Mutating a minibinder against a bacterial DUF1801 domain-containing protein

Target sequence: MPMWSSAMVDSVEEFLDDYAPEVRALALGLRALVRKVVPDAAEKLHRPWRTIAYGRTRKFCAIAPHQAWVNLQFHNGATLEDPTGLLEGTGKSMRHVKVTTLADLEDERVATLLRQAAEGAA

Starting binder: NELPEDEQYAIQMALQEIVEDIAEAIAERGGKKTKEEKELIKYLLYTILKYAGDNEYAQRAADALRELLQ

Predicted structure:
């Protein structure tokens, strides 16, 4: 079963099939951005949370699609420098950036947050 | 009346922090759970199911806790 049943399917793309095309595009765009900024990050689908998580020594971000938008979660977001207030959330450590358009993916502040988070997870 | 989406998401974020802190501690020990950790996970699972009912975000936390018990 294992060598011929699972190797042909990207589980992240399969997971995203449950979402509207525009949400899927945002999530895949974020996936590409994380891979570009942090090419050594390990990717893991956390099905119970419905997130695509990224880690090095430890987890640092996750892509969380919703009905009409995608959140980019930062596990230790409270520790990140965010002078313009792009991060949202009030938890102990987790923060997120709300991504609603493809243009949001080009915001340099997102890449800067990703680099910081990945650096803290090395 | 259901809570607004933002408040529901905030509840999930809080639950996710707690559950993922537990999961990370277990992973740092190679996946081995102590007896105390198993009892804590079961207690949290029971508590979430008792107080949160059908809430979608609480059910995600319950599913994550069930996964940790495996």

All structures and binding outcomes described here are computed predictions, not measurements.

Step 1. What happens when the binder changes Y to N at position 9 and D to Y at position 21?

Result: By the score, the variant is far inferior to the starting design, our incumbent. On binder helix 1, Y9 rests against target H66, N71 and H96 and hydrogen-bonds to N71 and Q73, while binder D21 only grazes target K92. The variant has no reliable pose, plausibly because asparagine cannot replace the ring.

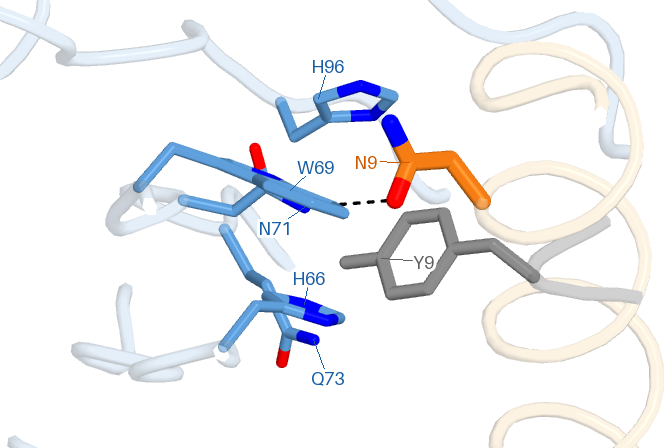
Y to N at position 9, with the old side chain gray, the new one orange, and target H66, W69, N71, Q73 and H96 blue. These views use one predicted model apiece and draw its polar contacts as dashes; some don't hold up in repeat predictions, and the text doesn't count them.

Step 2. What about A to M at position 61 and A to Q at position 64?

Result: This pair is far inferior. Both alanines, on binder helix 3, lie against target W49. Longer side chains may crowd that ring, though the variant's placement is uncertain.

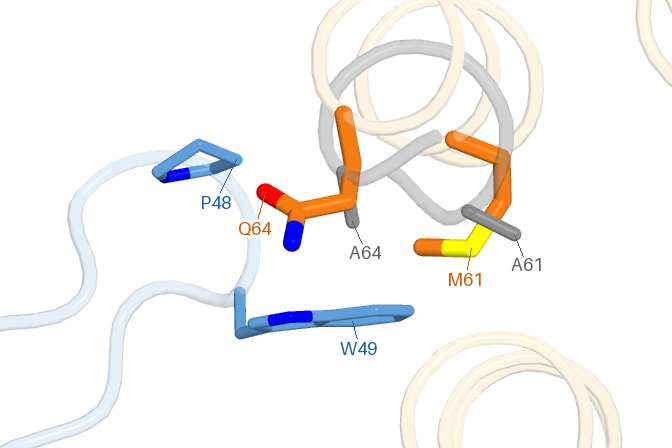
A to M at position 61 and A to Q at position 64, with target P48 and W49.

Step 3. How do L to I at position 15 and E to A at position 24 fare?

Result: They are inferior by the score. These helix 1 positions give up faint contacts with target W49 and R58, respectively, and binder Y9 stops packing against target N71. Such small changes leave the cause unclear.

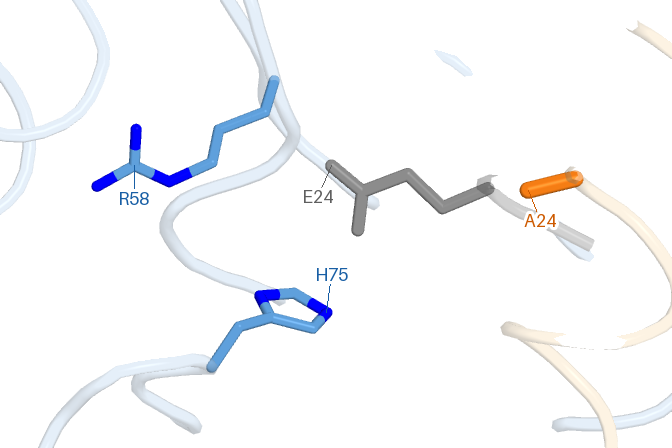
E to A at position 24, with target R58 and H75.

Step 4. What follows from Q to Y at position 12, M to I at position 13 and E to Q at position 17?

Result: A far inferior design emerges, without a dependable pose. In the incumbent, Q12 meets target W49, and M13 meets target M94 and R95. Binder E17 hydrogen-bonds to the target's loop backbone at K92, S93 and M94, a setting that may suit a carboxylate better than a neutral amide.

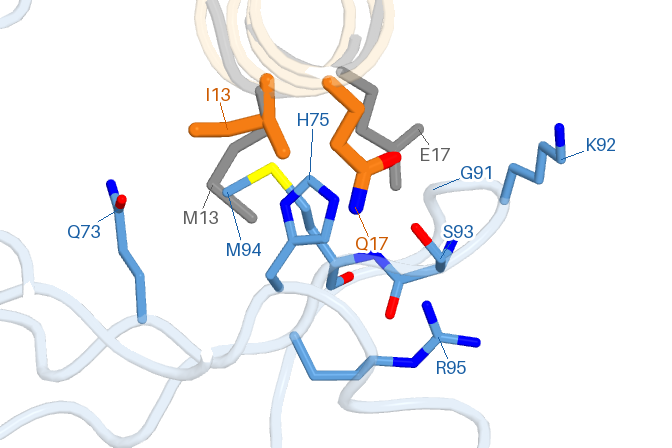
E to Q at position 17 and M to I at position 13, overlaid on the incumbent's pose near target K92 through R95.

Step 5. What about N to Q at position 1, E to D at position 20 and R to N at position 60?

Result: The score rates this inferior. Binder N1 has no stable contact, but E20 hydrogen-bonds to target W49 and forms a salt bridge with target K59, while binder R60 lies against target W49 and R50. Shorter replacements may lack the reach, although no trustworthy pose confirms this.

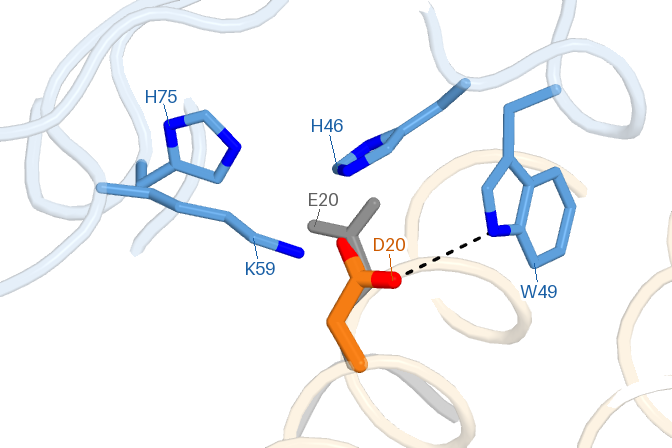
E to D at position 20, with target W49 and K59.

Step 6. How do E to F at position 17 and R to E at position 60 compare?

Result: They are far inferior, and the binder's placement becomes uncertain. Glutamate at 60 could relieve repulsion from target R50, but phenylalanine cannot supply binder E17's hydrogen bonds, which may outweigh any relief.

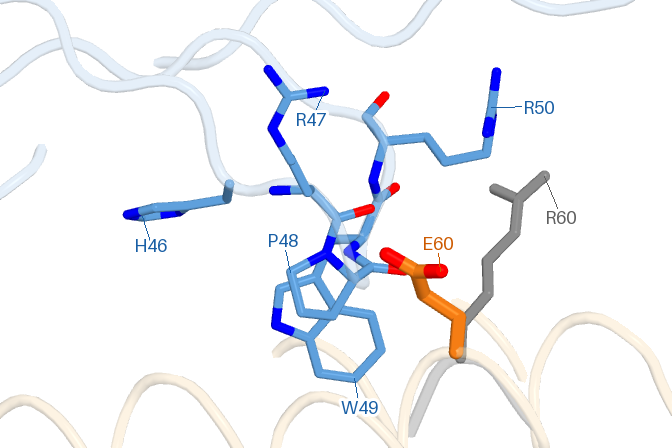
R to E at position 60, overlaid on the incumbent's pose near target W49 and R50.

Step 7. What comes of Q to R at position 12 and E to D at position 20?

Result: The variant is inferior by a wide margin. Both original residues touch target W49, so the mutations may disturb packing around it. The modelled complex is too uncertain to say how.

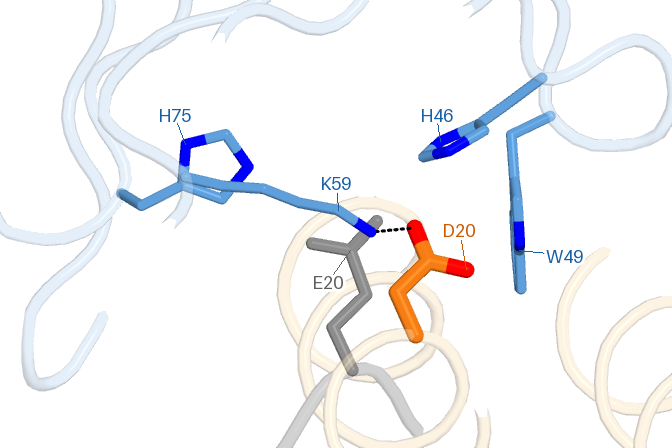
E to D at position 20, with target H46, W49, K59 and H75.

Step 8. What about Q to I at position 16 and I to V at position 26?

Result: By the score, this is far inferior, with no settled pose. Binder Q16 touches target W49 and M94, whereas I26 has no lasting contact. The branched isoleucine at 16 is therefore the likelier cause.

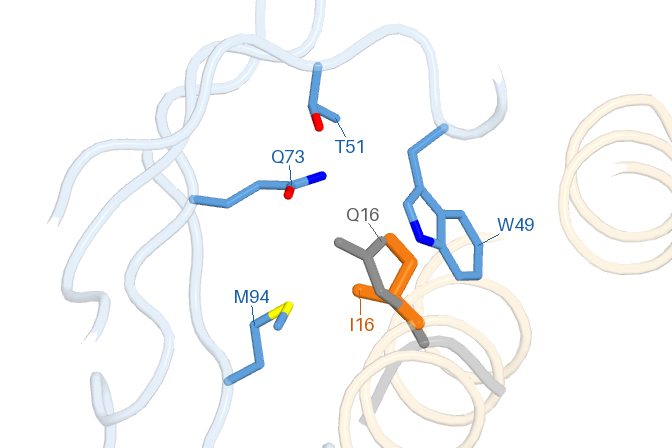
Q to I at position 16, with target W49, Q73 and M94.

Step 9. How do M to V at position 13 and D to E at position 21 fare?

Result: The pair is superior by the score and enters the incumbent. Binder V13 keeps contact with target M94 but releases R95, and binder E21 has no persistent partner. Binder Q12 gains a hydrogen bond to the target's W49 backbone, while E17 loses one to the side chain of target S93. The compact valine may let helix 1 settle differently, but neither mutation is tested alone.

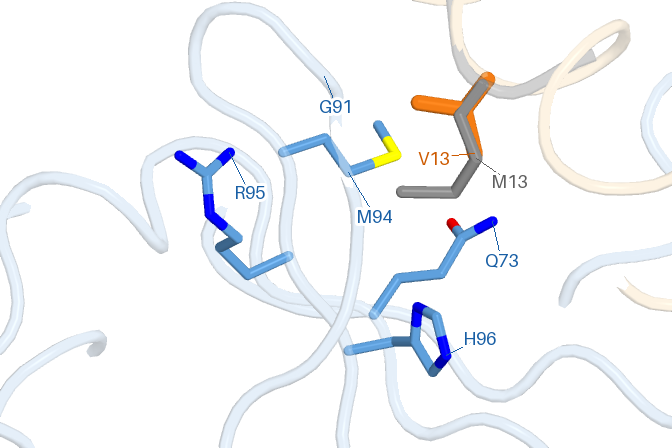
M to V at position 13, with target M94 and R95.

Step 10. What happens with E to D at position 20 and R to N at position 60?

Result: This is inferior to the new incumbent. Binder D20 retains the salt bridge to target K59, but N60 touches only target W49, giving up P48 and R50. Elsewhere, binder Q12 loses its new hydrogen bond and Y9 its packing on target Q73. Gains such as a hydrogen bond from binder Q16 to Q73 apparently do not compensate.

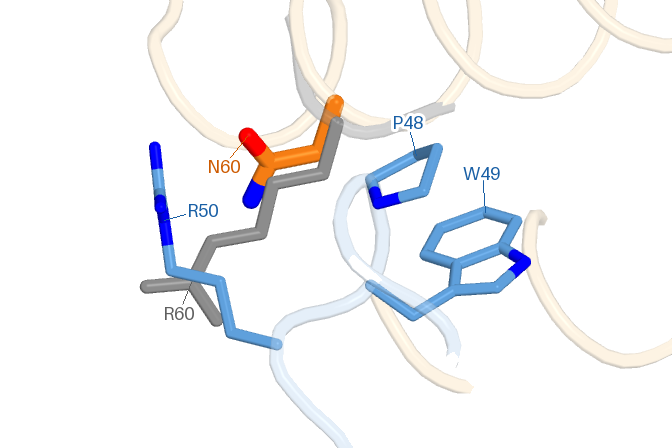
R to N at position 60, with target P48, W49 and R50.

Step 11. What about A to E at position 10, A to G at position 61 and D to N at position 63?

Result: Far superior by the score, this variant becomes the incumbent. Binder E10 hydrogen-bonds to target T90, which alanine hardly reached. Binder G61 largely withdraws from target W49, and N63 stays against target P48. Binder L15 now packs against W49, while binder Q16 and Y57 hydrogen-bond to target Q73 and H66, respectively. Removing the methyl at 61 may let neighbours fit more closely, but the credit belongs to the set.

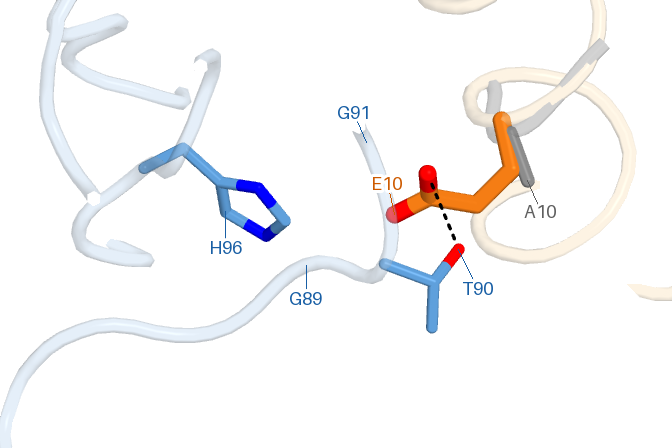
A to E at position 10, with target G89, T90 and G91.

Step 12. What follows from E to L at position 5 and A to I at position 64?

Result: The design is far inferior and cannot be placed reliably. Leucine cannot reproduce binder E5's hydrogen bond to the backbone of target Q67, and isoleucine may crowd target W49.

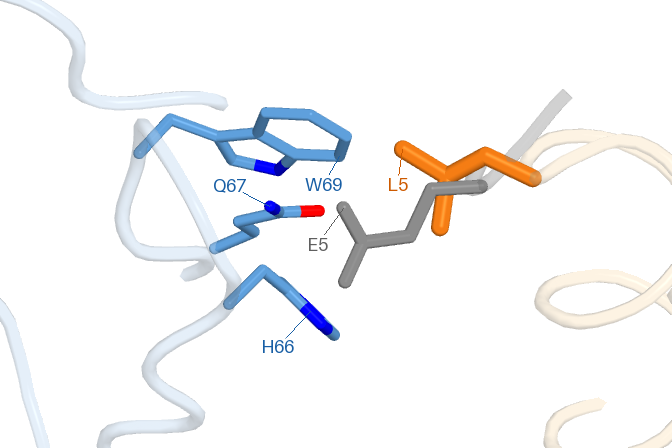
E to L at position 5, overlaid on the incumbent's pose near target H66, Q67 and W69.

Step 13. How do E to Q at position 17 and R to G at position 60 compare?

Result: They prove far inferior, leaving the pose unresolved. Glutamine removes the charge facing the target's loop backbone, and glycine removes the side chain covering target W49 and R50. Either could be responsible.

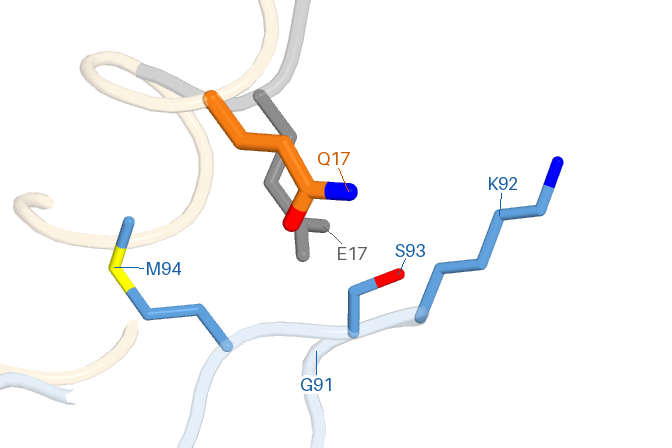
E to Q at position 17, overlaid on the incumbent's pose near target G91 through M94.

Step 14. What about E to Y at position 5 and E to T at position 17?

Result: The score marks this as far inferior. Binder Y5 packs against target H66 and W69 and hydrogen-bonds to H66 instead of Q67. Binder T17 loses hold of the target loop, and Y9 slips from target N71. Threonine's short reach probably costs more than tyrosine adds.

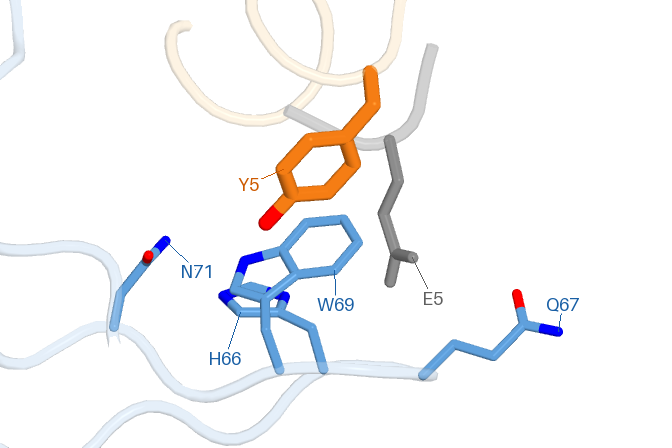
E to Y at position 5, with target H66, Q67 and W69.

Step 15. How do E to D at position 20 and R to N at position 60 fare on the present incumbent?

Result: Here they are far inferior. Binder D20 still pairs with target K59, and binder E21 gains a salt bridge to target K92, but N60 keeps only target R50 and leaves W49. As in step 10, asparagine covers less of the target than arginine, which may explain the decline.

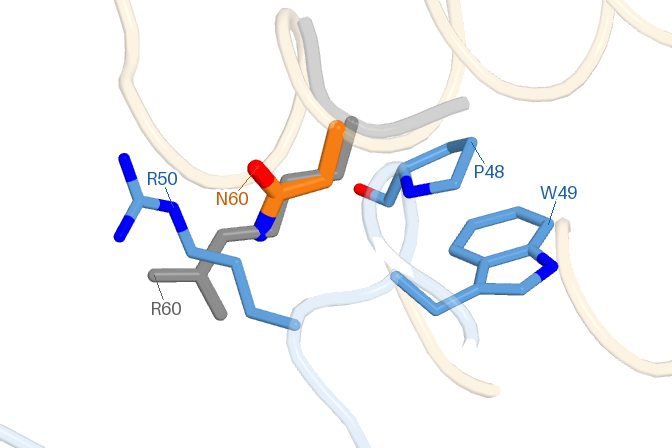
R to N at position 60, with target P48, W49 and R50.

Step 16. What comes of D to E at position 6 and V to L at position 13?

Result: The variant is inferior by the score. Binder E6 gains packing on target W69 and a salt bridge to target K98, while L13 meets target Q73 instead of M94. Binder Y9 loses its packing on target Q73 and H96, and E10 its bond to target T90, suggesting that leucine's shape displaces its neighbours.

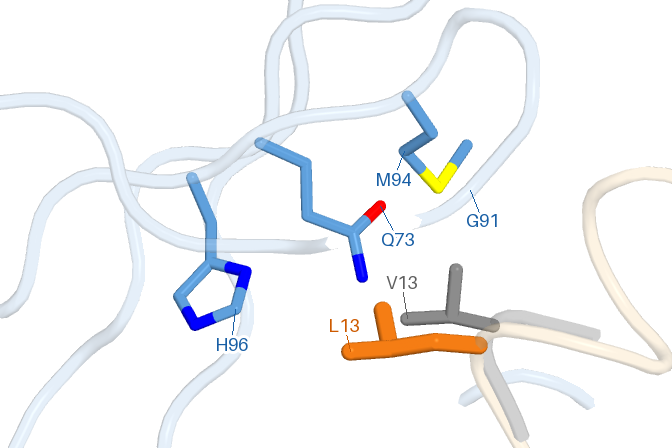
V to L at position 13, with target Q73, M94 and H96.

Step 17. What about Y to W at position 9, Q to E at position 12 and Q to T at position 16?

Result: Together they are far inferior, with no credible pose. Binder Y9 and Q16 hydrogen-bond to target Q73, and Q12 to the backbone of target W49. Changing ring size, charge and reach at once likely disrupts that network.

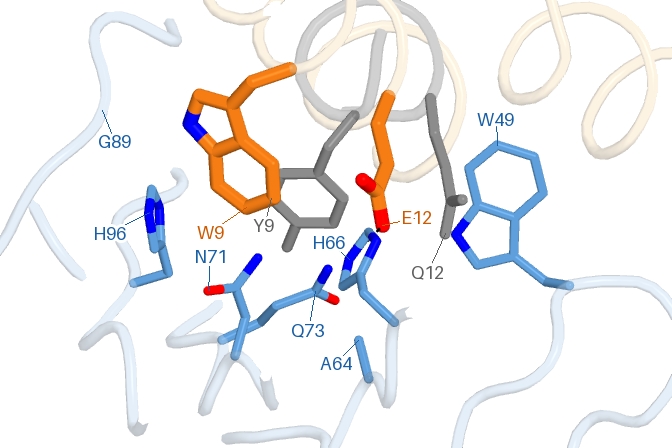
Y to W at position 9 and Q to E at position 12, with target W49, H66, Q73 and H96.

Step 18. What happens with Q to W at position 16, E to V at position 17 and E to L at position 67?

Result: This set is inferior by a large margin, and its placement is doubtful. Tryptophan may be too bulky beside target W49 and M94, and valine's side chain cannot hydrogen-bond to the loop. The effect of replacing binder E67, which touches target P48, cannot be separated out.

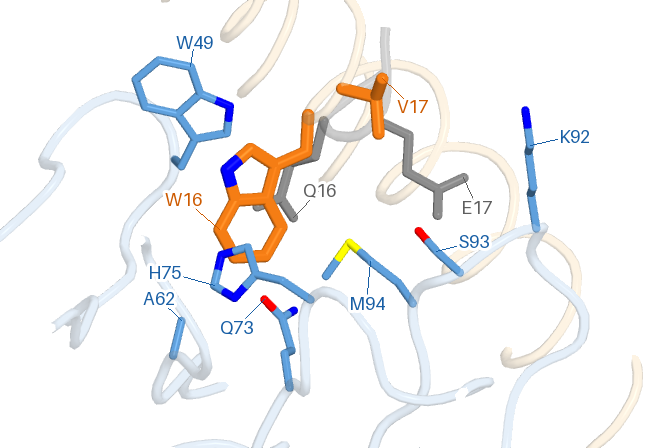
Q to W at position 16 and E to V at position 17, with target W49, Q73 and K92 through M94.

Step 19. How do L to M at position 15, E to Y at position 17 and R to Y at position 60 compare?

Result: They are far inferior by the score and yield no convincing pose. Binder L15 and R60 both flank target W49, and tyrosine at 17 probably cannot match glutamate's grip on the loop backbone.

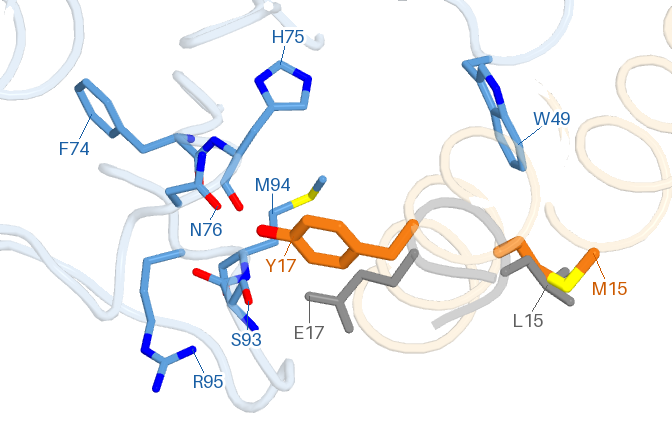
E to Y at position 17 and L to M at position 15, overlaid on the incumbent's pose near target W49, S93 and M94.

The best design is the incumbent from step 11, which also carries the mutations of step 9. It is far superior to the start by the score, and its interface is predicted with confidence.

Final binder: NELPEDEQYEIQVALQEIVEEIAEAIAERGGKKTKEEKELIKYLLYTILKYAGDNEYAQRGANALRELLQ

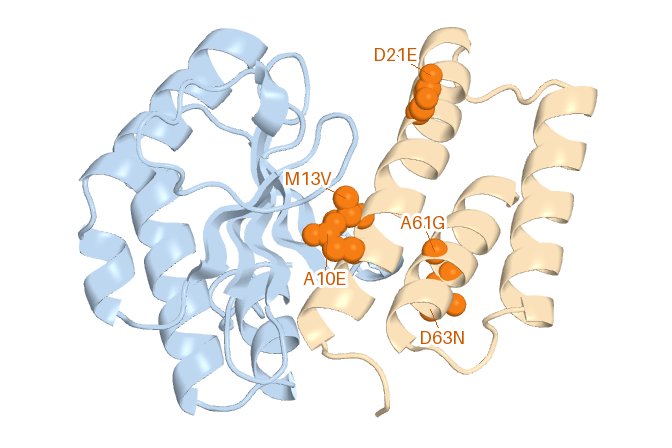
The final complex, with the target pale blue, the binder pale orange and side chains that differ from the start as orange spheres.

The predictions favor a binder that surrounds target W49 with Q12, L15, Q16 and V19 from helix 1, plus a long R60 and a small A64 from helix 3. They favor glutamate at 17 against the backbone of target K92 through M94, and tyrosine at 9 among target H66, N71, Q73 and H96. Glutamates at binder positions 5, 10 and 20 reach target Q67, T90 and K59, respectively, while compact valine at 13 and glycine at 61 accompany the gains.

The predictions disfavor replacing binder E17 or Y9, enlarging positions 61 and 64, and shortening 20 and 60 together. An added salt bridge does not appear to repay lost packing. Since every step combines mutations, these preferences for individual positions remain inferences.